# Side-chain changes in a minibinder against a DUF3617 family protein

The starting design was a 93-residue minibinder with four helices, modelled against a bacterial DUF3617 family protein. It sat mostly on the target's strands and neighbouring loops.

Target sequence: MKLGLIVTILISMSSIAYADYTVKNVYRFDNIDMIKSTDSSSIISLTVNGFSEDSNGNKATSKCLVDVVKGTISGHCEAIDQDGDIEYSTVNRNMSEGNVGILQRTGGTGKYANKTSVCEYTVELTDFKVGVGYLTASCKE

Starting binder: PARRISLKEQVRKVLKRMSSDVVEELRDILEEFVDRFDDGGDAGSLFDDFKRKLTRFADDNNLSRADSNVLFDLILFVASDSDFIDEDFFDDD

Predicted complex (target, then binder):
Amino acid sequence: MKLGLIVTILISMSSIAYADYTVKNVYRFDNIDMIKSTDSSSIISLTVNGFSEDSNGNKATSKCLVDVVKGTISGHCEAIDQDGDIEYSTVNRNMSEGNVGILQRTGGTGKYANKTSVCEYTVELTDFKVGVGYLTASCKE
Amino acid sequence: PARRISLKEQVRKVLKRMSSDVVEELRDILEEFVDRFDDGGDAGSLFDDFKRKLTRFADDNNLSRADSNVLFDLILFVASDSDFIDEDFFDDD
């Protein structure tokens, strides 16, 4: 009985110890390309390169390869921070529903190894003439 | 999670700040896009042409940066799904 209780407490404490964090990201979208997929739709691809700082003090450069299909944005990202540690993630957003999307950390190296998180990101500003944007994210690990 | 304002509602708010003549100019731009997209050709070049047309439209009509960016999102969406704009899209209910 006591051993089973101790194990339960340790598992719960580990889950509770994981902290929320925020991210600010300035990015540029490049290499927009598209092909038709039906009479009324296309697959749009683009590269998104950015710089981020999170509330834990990590600064990173990132690259995402992103598709837009029927107004749904989806993509995969790699971010490399000041220590050379790599974060892998996915992004998803339904543009018809607004400026909010989901980023999921799926792993990485170094401090990001064996870590997952879910972030809700908001596109706060886009300047389409320059091709840059700014987003913020609220993340839970 | 809080619900965000849909793209259609965002566009409708932008259109309410425009005169009917300016709305018709925008409609003509978007209808030309859909017609040329349906005709085929180089889709990337078409998108660049319409980004440029929308930029000129926004500048000529003194649209705010925020309103211009809503219209850019519309062009990006329409490029991925041209059925998003139908005959009733510009009609106010």

Binder helix 4 supplied much of the interface, with F72 against target F29 and F128, and L76 and F77 against target M95. Helix 3 reached target F128 and K129, while the end of helix 4 and the following loop made backbone hydrogen bonds with target S40 and S42.

All structures and outcomes here were computed predictions, untested by experiment. Each step started from the best design so far, called the reference.

## Step 1: F to G at position 72

Binder F72, in helix 4, rested against target F29 and F128. The change was predicted to be neutral for binding and was not kept. Glycine only grazed target F128, which lost binder K51 but picked up binder I75, perhaps compensating for the missing ring.

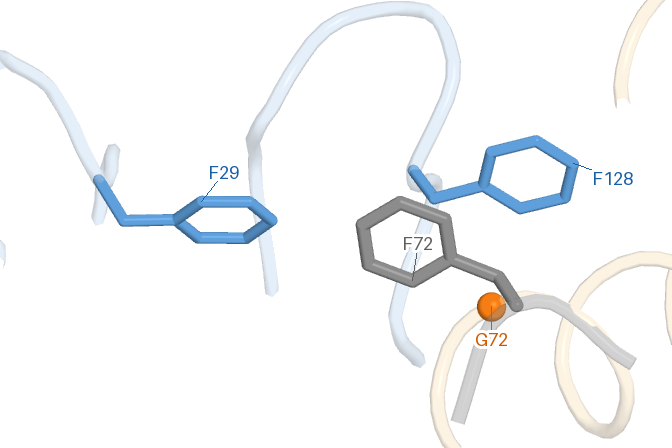
F to G at position 72, with the old side chain in gray, the new residue in orange, and target F29 and F128 in blue. Each close-up shows one of several predicted models, with close polar atoms joined by dashes; the description keeps to bonds found in a majority of the models.

## Step 2: R to L at position 65

Binder R65, in helix 4, lay against target L125. The variant's predicted grip tightened, and it became the reference. L65 touched target L125 and D127, and binder L54 met target F128. A compact nonpolar side chain probably suited the target leucine better than a flexible, charged one.

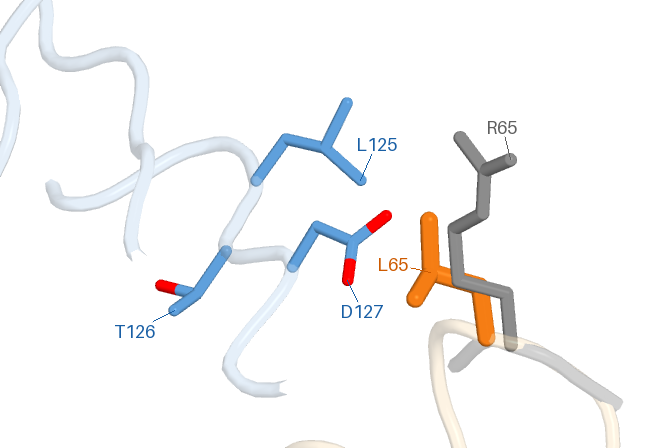
R to L at position 65, with target L125, T126 and D127.

## Step 3: A to Y at position 79

Binder A79, late in helix 4, made a backbone hydrogen bond to target S42. Here tyrosine lowered predicted binding, so alanine stayed. Y79 contacted target M34, S42 and I44 and bonded to the S42 backbone, but binder S80 lost its own backbone bond there. Fitting the ring may have disturbed that pairing.

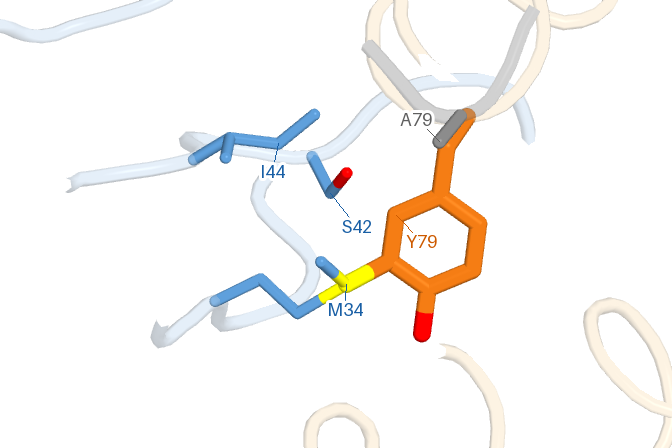
A to Y at position 79, with target M34, S42 and I44.

## Step 4: A to M at position 43

Binder A43, in helix 3, touched target M34 and I35. The variant was predicted to bind about as strongly as the reference and was set aside. Methionine also reached target K36, apparently adding little.

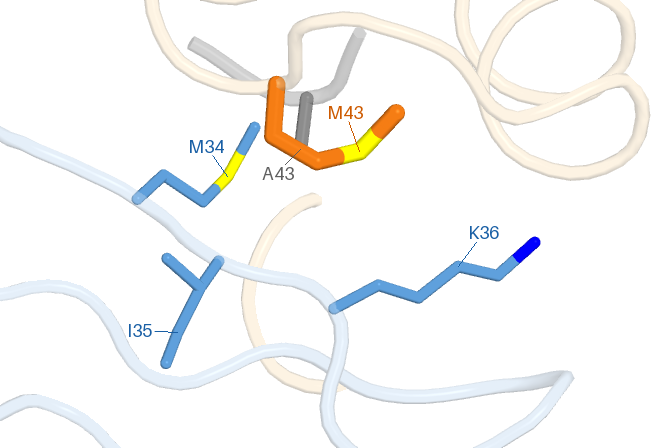
A to M at position 43, with target M34, I35 and K36.

## Step 5: L to M at position 76

Binder L76, in helix 4, sat against target I44 and M95. Methionine yielded a binder expected to grip about as firmly, and leucine stayed. M76 kept both partners and binder S80 gained target I44, suggesting that either hydrophobic side chain fitted.

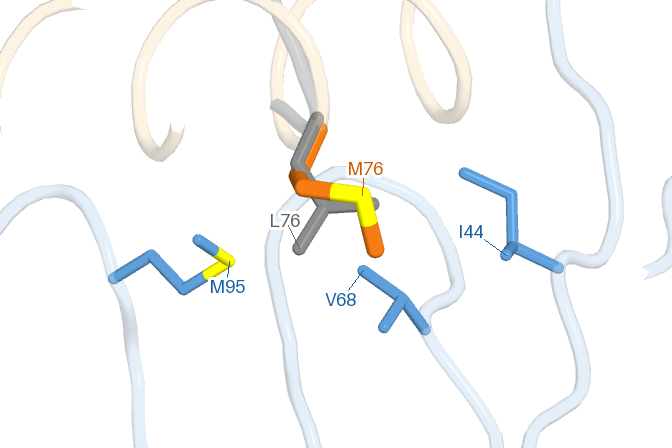
L to M at position 76, with target I44, V68 and M95.

## Step 6: D to H at position 83

Binder D83, in the loop after helix 4, hydrogen-bonded to target S40. The change was neutral for computed binding and was dropped. Histidine leaned on that serine without the bond, which therefore seemed dispensable.

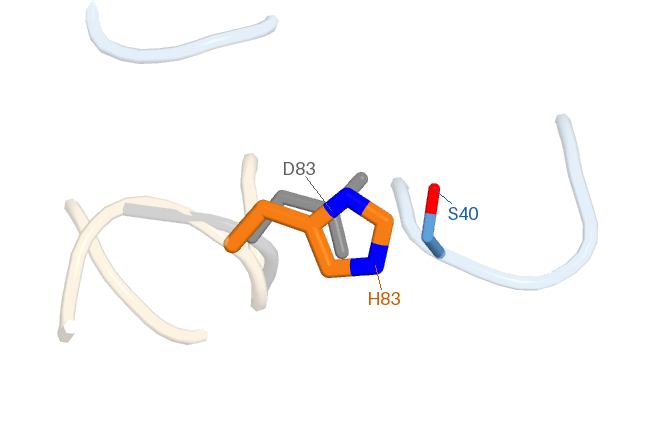
D to H at position 83, beside target S40.

## Step 7: S to M at position 68

Binder S68, in helix 4, only brushed target F128. The modelled grip tightened, and M68 joined L65 in the reference.

Methionine lay along target D127, F128 and K129, plausibly covering surface that serine was too short to reach. Binder L65 and N69 gained hydrogen bonds to the backbones of target T126 and V123, respectively. Target F128 also exchanged binder K51 and L54 for A58, so local resettling may have contributed.

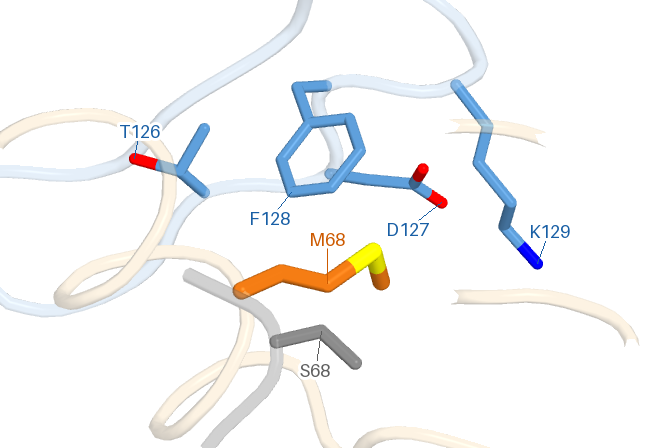
S to M at position 68, with target T126, D127, F128 and K129.

## Step 8: R to N at position 4

Binder R4, in the opening loop, scarcely reached target E97. Here asparagine kept predicted binding steady and was not adopted. It bonded to the backbones of target E97 and N99 and touched target G98 and V100, while binder A43 lost target I35. The new contacts brought no evident net benefit.

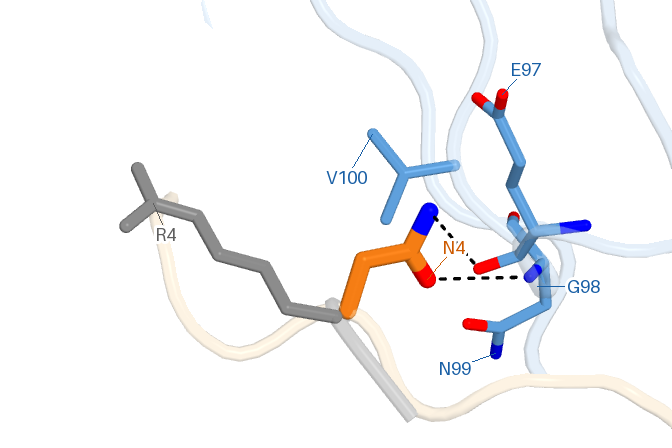
R to N at position 4, with target E97, G98, N99 and V100.

## Step 9: R to K at position 3

Binder R3, in the same loop, grazed target N99 and V100. The variant was predicted to bind about as strongly as the reference, which stood. Lysine made no lasting target contact, consistent with a peripheral position.

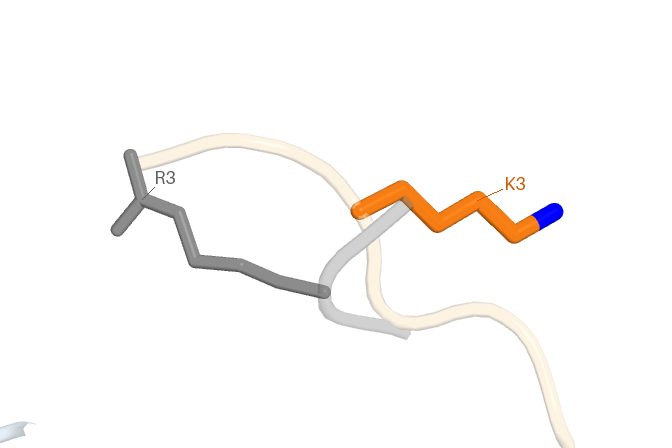
R to K at position 3, with the old binder overlaid on the new pose and no target residue near enough to draw.

## Step 10: F to V at position 72

Binder F72 now contacted target F29, T126 and F128. Valine yielded a binder predicted to grip far less firmly, and it was discarded.

V72 kept only target F128, which binder F47 and K51 also met as contacts shifted along helices 2 and 3. Lost ring packing alone could not explain this, since glycine had been tolerated. Valine's branching is unfavourable in helices, and the ring may also have mattered more once L65 and M68 were present.

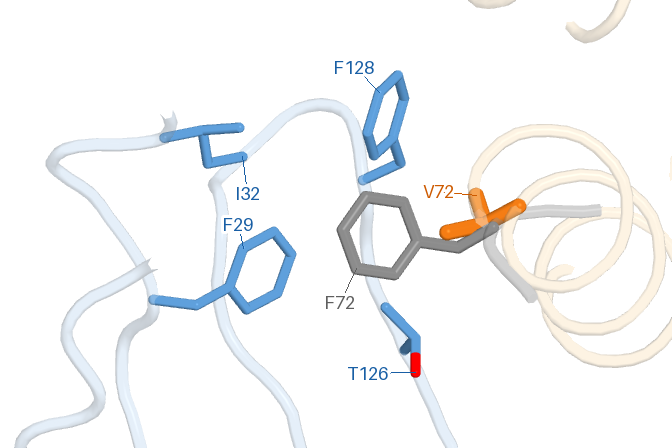
F to V at position 72, with target F29, I32, T126 and F128.

## Step 11: G to E at position 44 and F to M at position 72

Binder G44, in helix 3, brushed target M34, while binder F72 lay against target F29, T126 and F128. Together the changes hurt predicted binding severely, and neither was kept.

E44 sat near the similarly charged target D33, M72 retained only target F128, and binder L65 lost its backbone bond to target T126. Repulsion, poorer packing in this reference, or both could have been responsible.

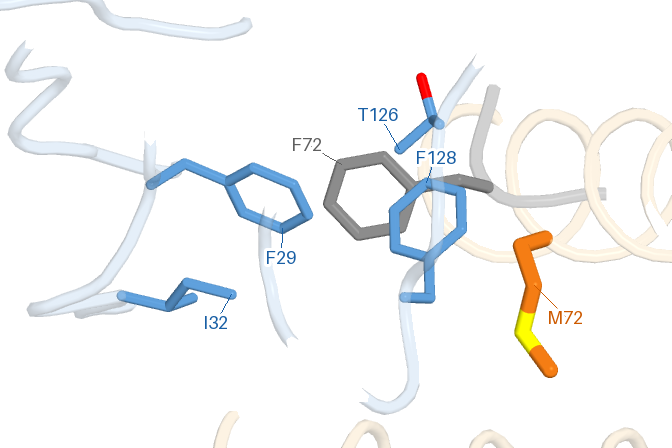
F to M at position 72, with target F29, I32, T126 and F128.

## Step 12: D to E at position 38

Binder D38, in helix 2, lightly touched target D39. The predicted grip neither tightened nor loosened, and aspartate stayed. Glutamate only skimmed target K36 and D39, so the same charge on a longer side chain apparently mattered little.

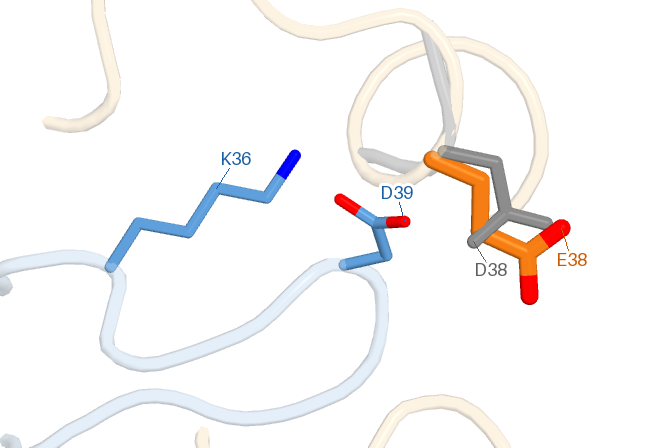
D to E at position 38, with target K36 and D39.

## Step 13: T to L at position 55 and D to E at position 73

Binder T55, in helix 3, touched target K129. Binder D73, in helix 4, formed a salt bridge with target R93 and touched target M95. Here the pair lowered predicted binding and was dropped.

Both new residues kept those partners, but binder A43 lost target I35, binder A58 lost target F128, and binder L65 lost its backbone bond to target T126. Extra bulk at either position might have shifted the fit.

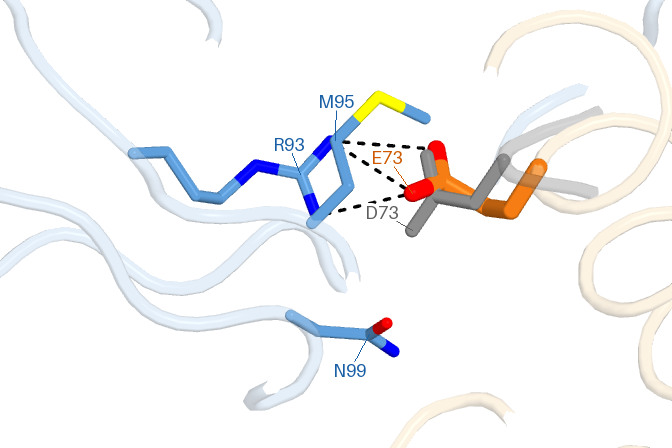
D to E at position 73, with target R93, M95 and N99.

## Step 14: R to M at position 4

Binder R4 still made only glancing contact with target E97. The variant was expected to bind about as strongly as the reference and was not retained. Methionine hardly reached that glutamate either, again suggesting a permissive position.

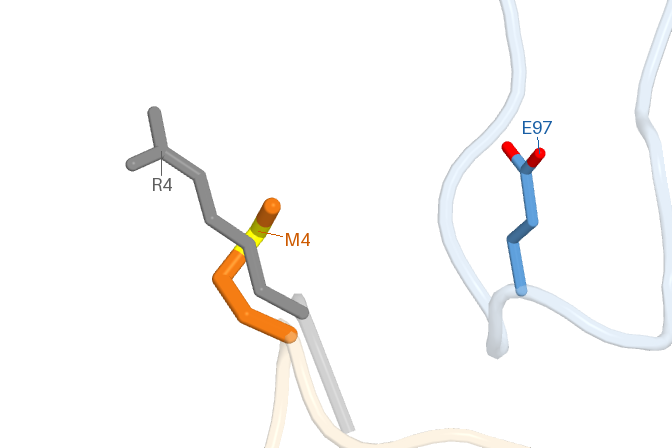
R to M at position 4, near target E97.

## Step 15: K to R at position 51

Binder K51, in helix 3, had no stable target contact in this reference. Arginine yielded a binder predicted to grip less firmly, so lysine stayed.

Binder R51 and L54 met target F128 while binder A58 lost it, roughly reversing the exchange in step 7. Binder F47 also lost target M34. The larger charged group may have seated helix 3 less favourably.

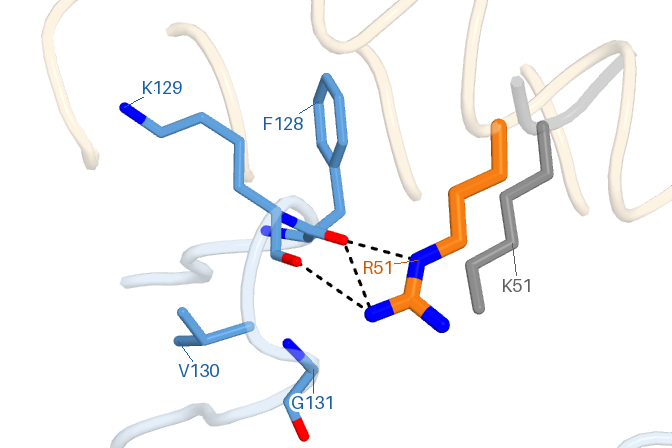
K to R at position 51, with target F128, K129, V130 and G131.

## Step 16: L to K at position 54 and S to L at position 82

Binder L54, in helix 3, grazed target F128, and binder loop residue S82 hydrogen-bonded to the backbone of target S40. Together the changes helped predicted binding, and both entered the reference.

K54 lay against target F128, which binder I75 no longer contacted. L82 kept the bond between backbones and added packing against target S40. Binder F37 and F47 gained target M34 and D33, respectively. Lysine's long chain may have suited the aromatic ring, and leucine may have covered more surface, but neither was tested alone.

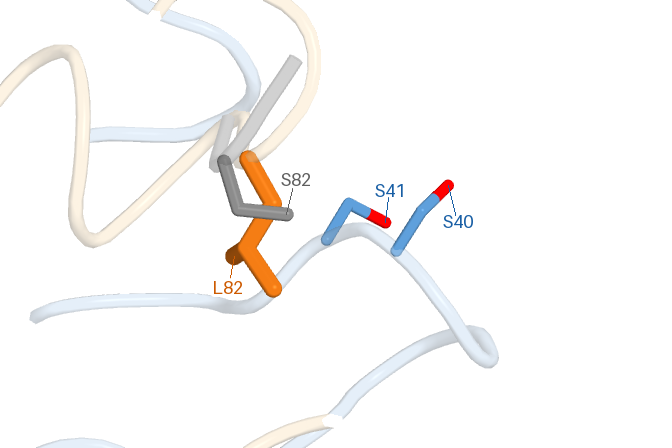
S to L at position 82, with target S40 and S41.

## Step 17: D to N at position 73 and D to V at position 81

Binder D73 in helix 4 and D81 in the following loop formed salt bridges with target R93 and K70, respectively. The predicted grip loosened, and the reference stood.

N73 hydrogen-bonded to target R93 and V81 touched target K70, but both salt bridges were gone. Binder L82 gained target S41 and S42, while binder F37 lost those and target D39. Losing the charge pairing was a likely cost, though the two changes could not be separated.

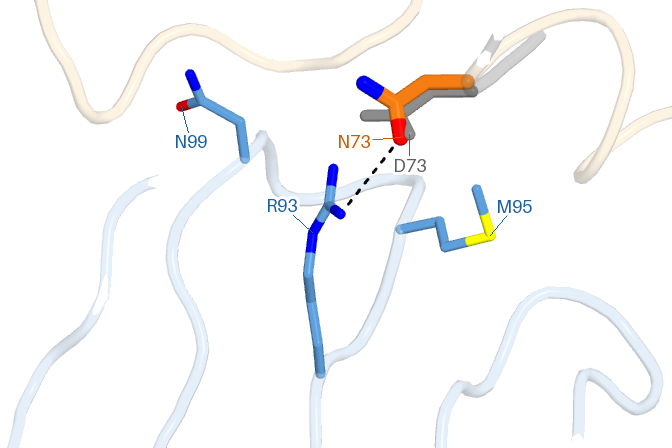
D to N at position 73, with target R93, M95 and N99.

## The final design

The best design came from step 16 and was predicted to bind far better than the start. It carried L to K at position 54, R to L at position 65, S to M at position 68 and S to L at position 82.

Final binder: PARRISLKEQVRKVLKRMSSDVVEELRDILEEFVDRFDDGGDAGSLFDDFKRKKTRFADDNNLSLADMNVLFDLILFVASDLDFIDEDFFDDD

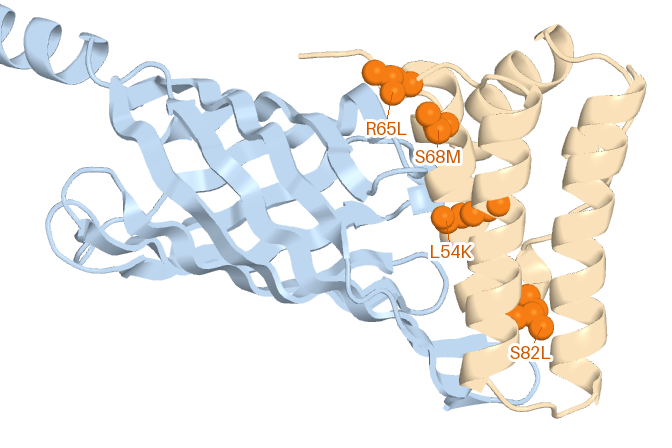
The final complex, with the target in pale blue, the binder in pale orange and side chains that differ from the start as orange spheres.

## What this target wanted from a binder

The predictions favoured nonpolar side chains on helix 4 facing target L125 through K129, especially leucine at binder position 65 and methionine at 68. With those present, they favoured keeping F72, although glycine had been tolerated in the starting design. Position 76 accepted leucine or methionine, and binder K54 and L82 were favoured as a pair.

They also favoured a small residue at binder position 79, preserved backbone bonds to target S40, S42 and T126, and aspartates at 73 and 81 opposite target R93 and K70. The evidence for those aspartates came only from paired changes.

Binder positions 3, 4, 38, 43 and 83 were indifferent to what was tried. The predictions argued most strongly against V72 and against E44 with M72, and also against Y79, R51, L55 with E73, and N73 with V81.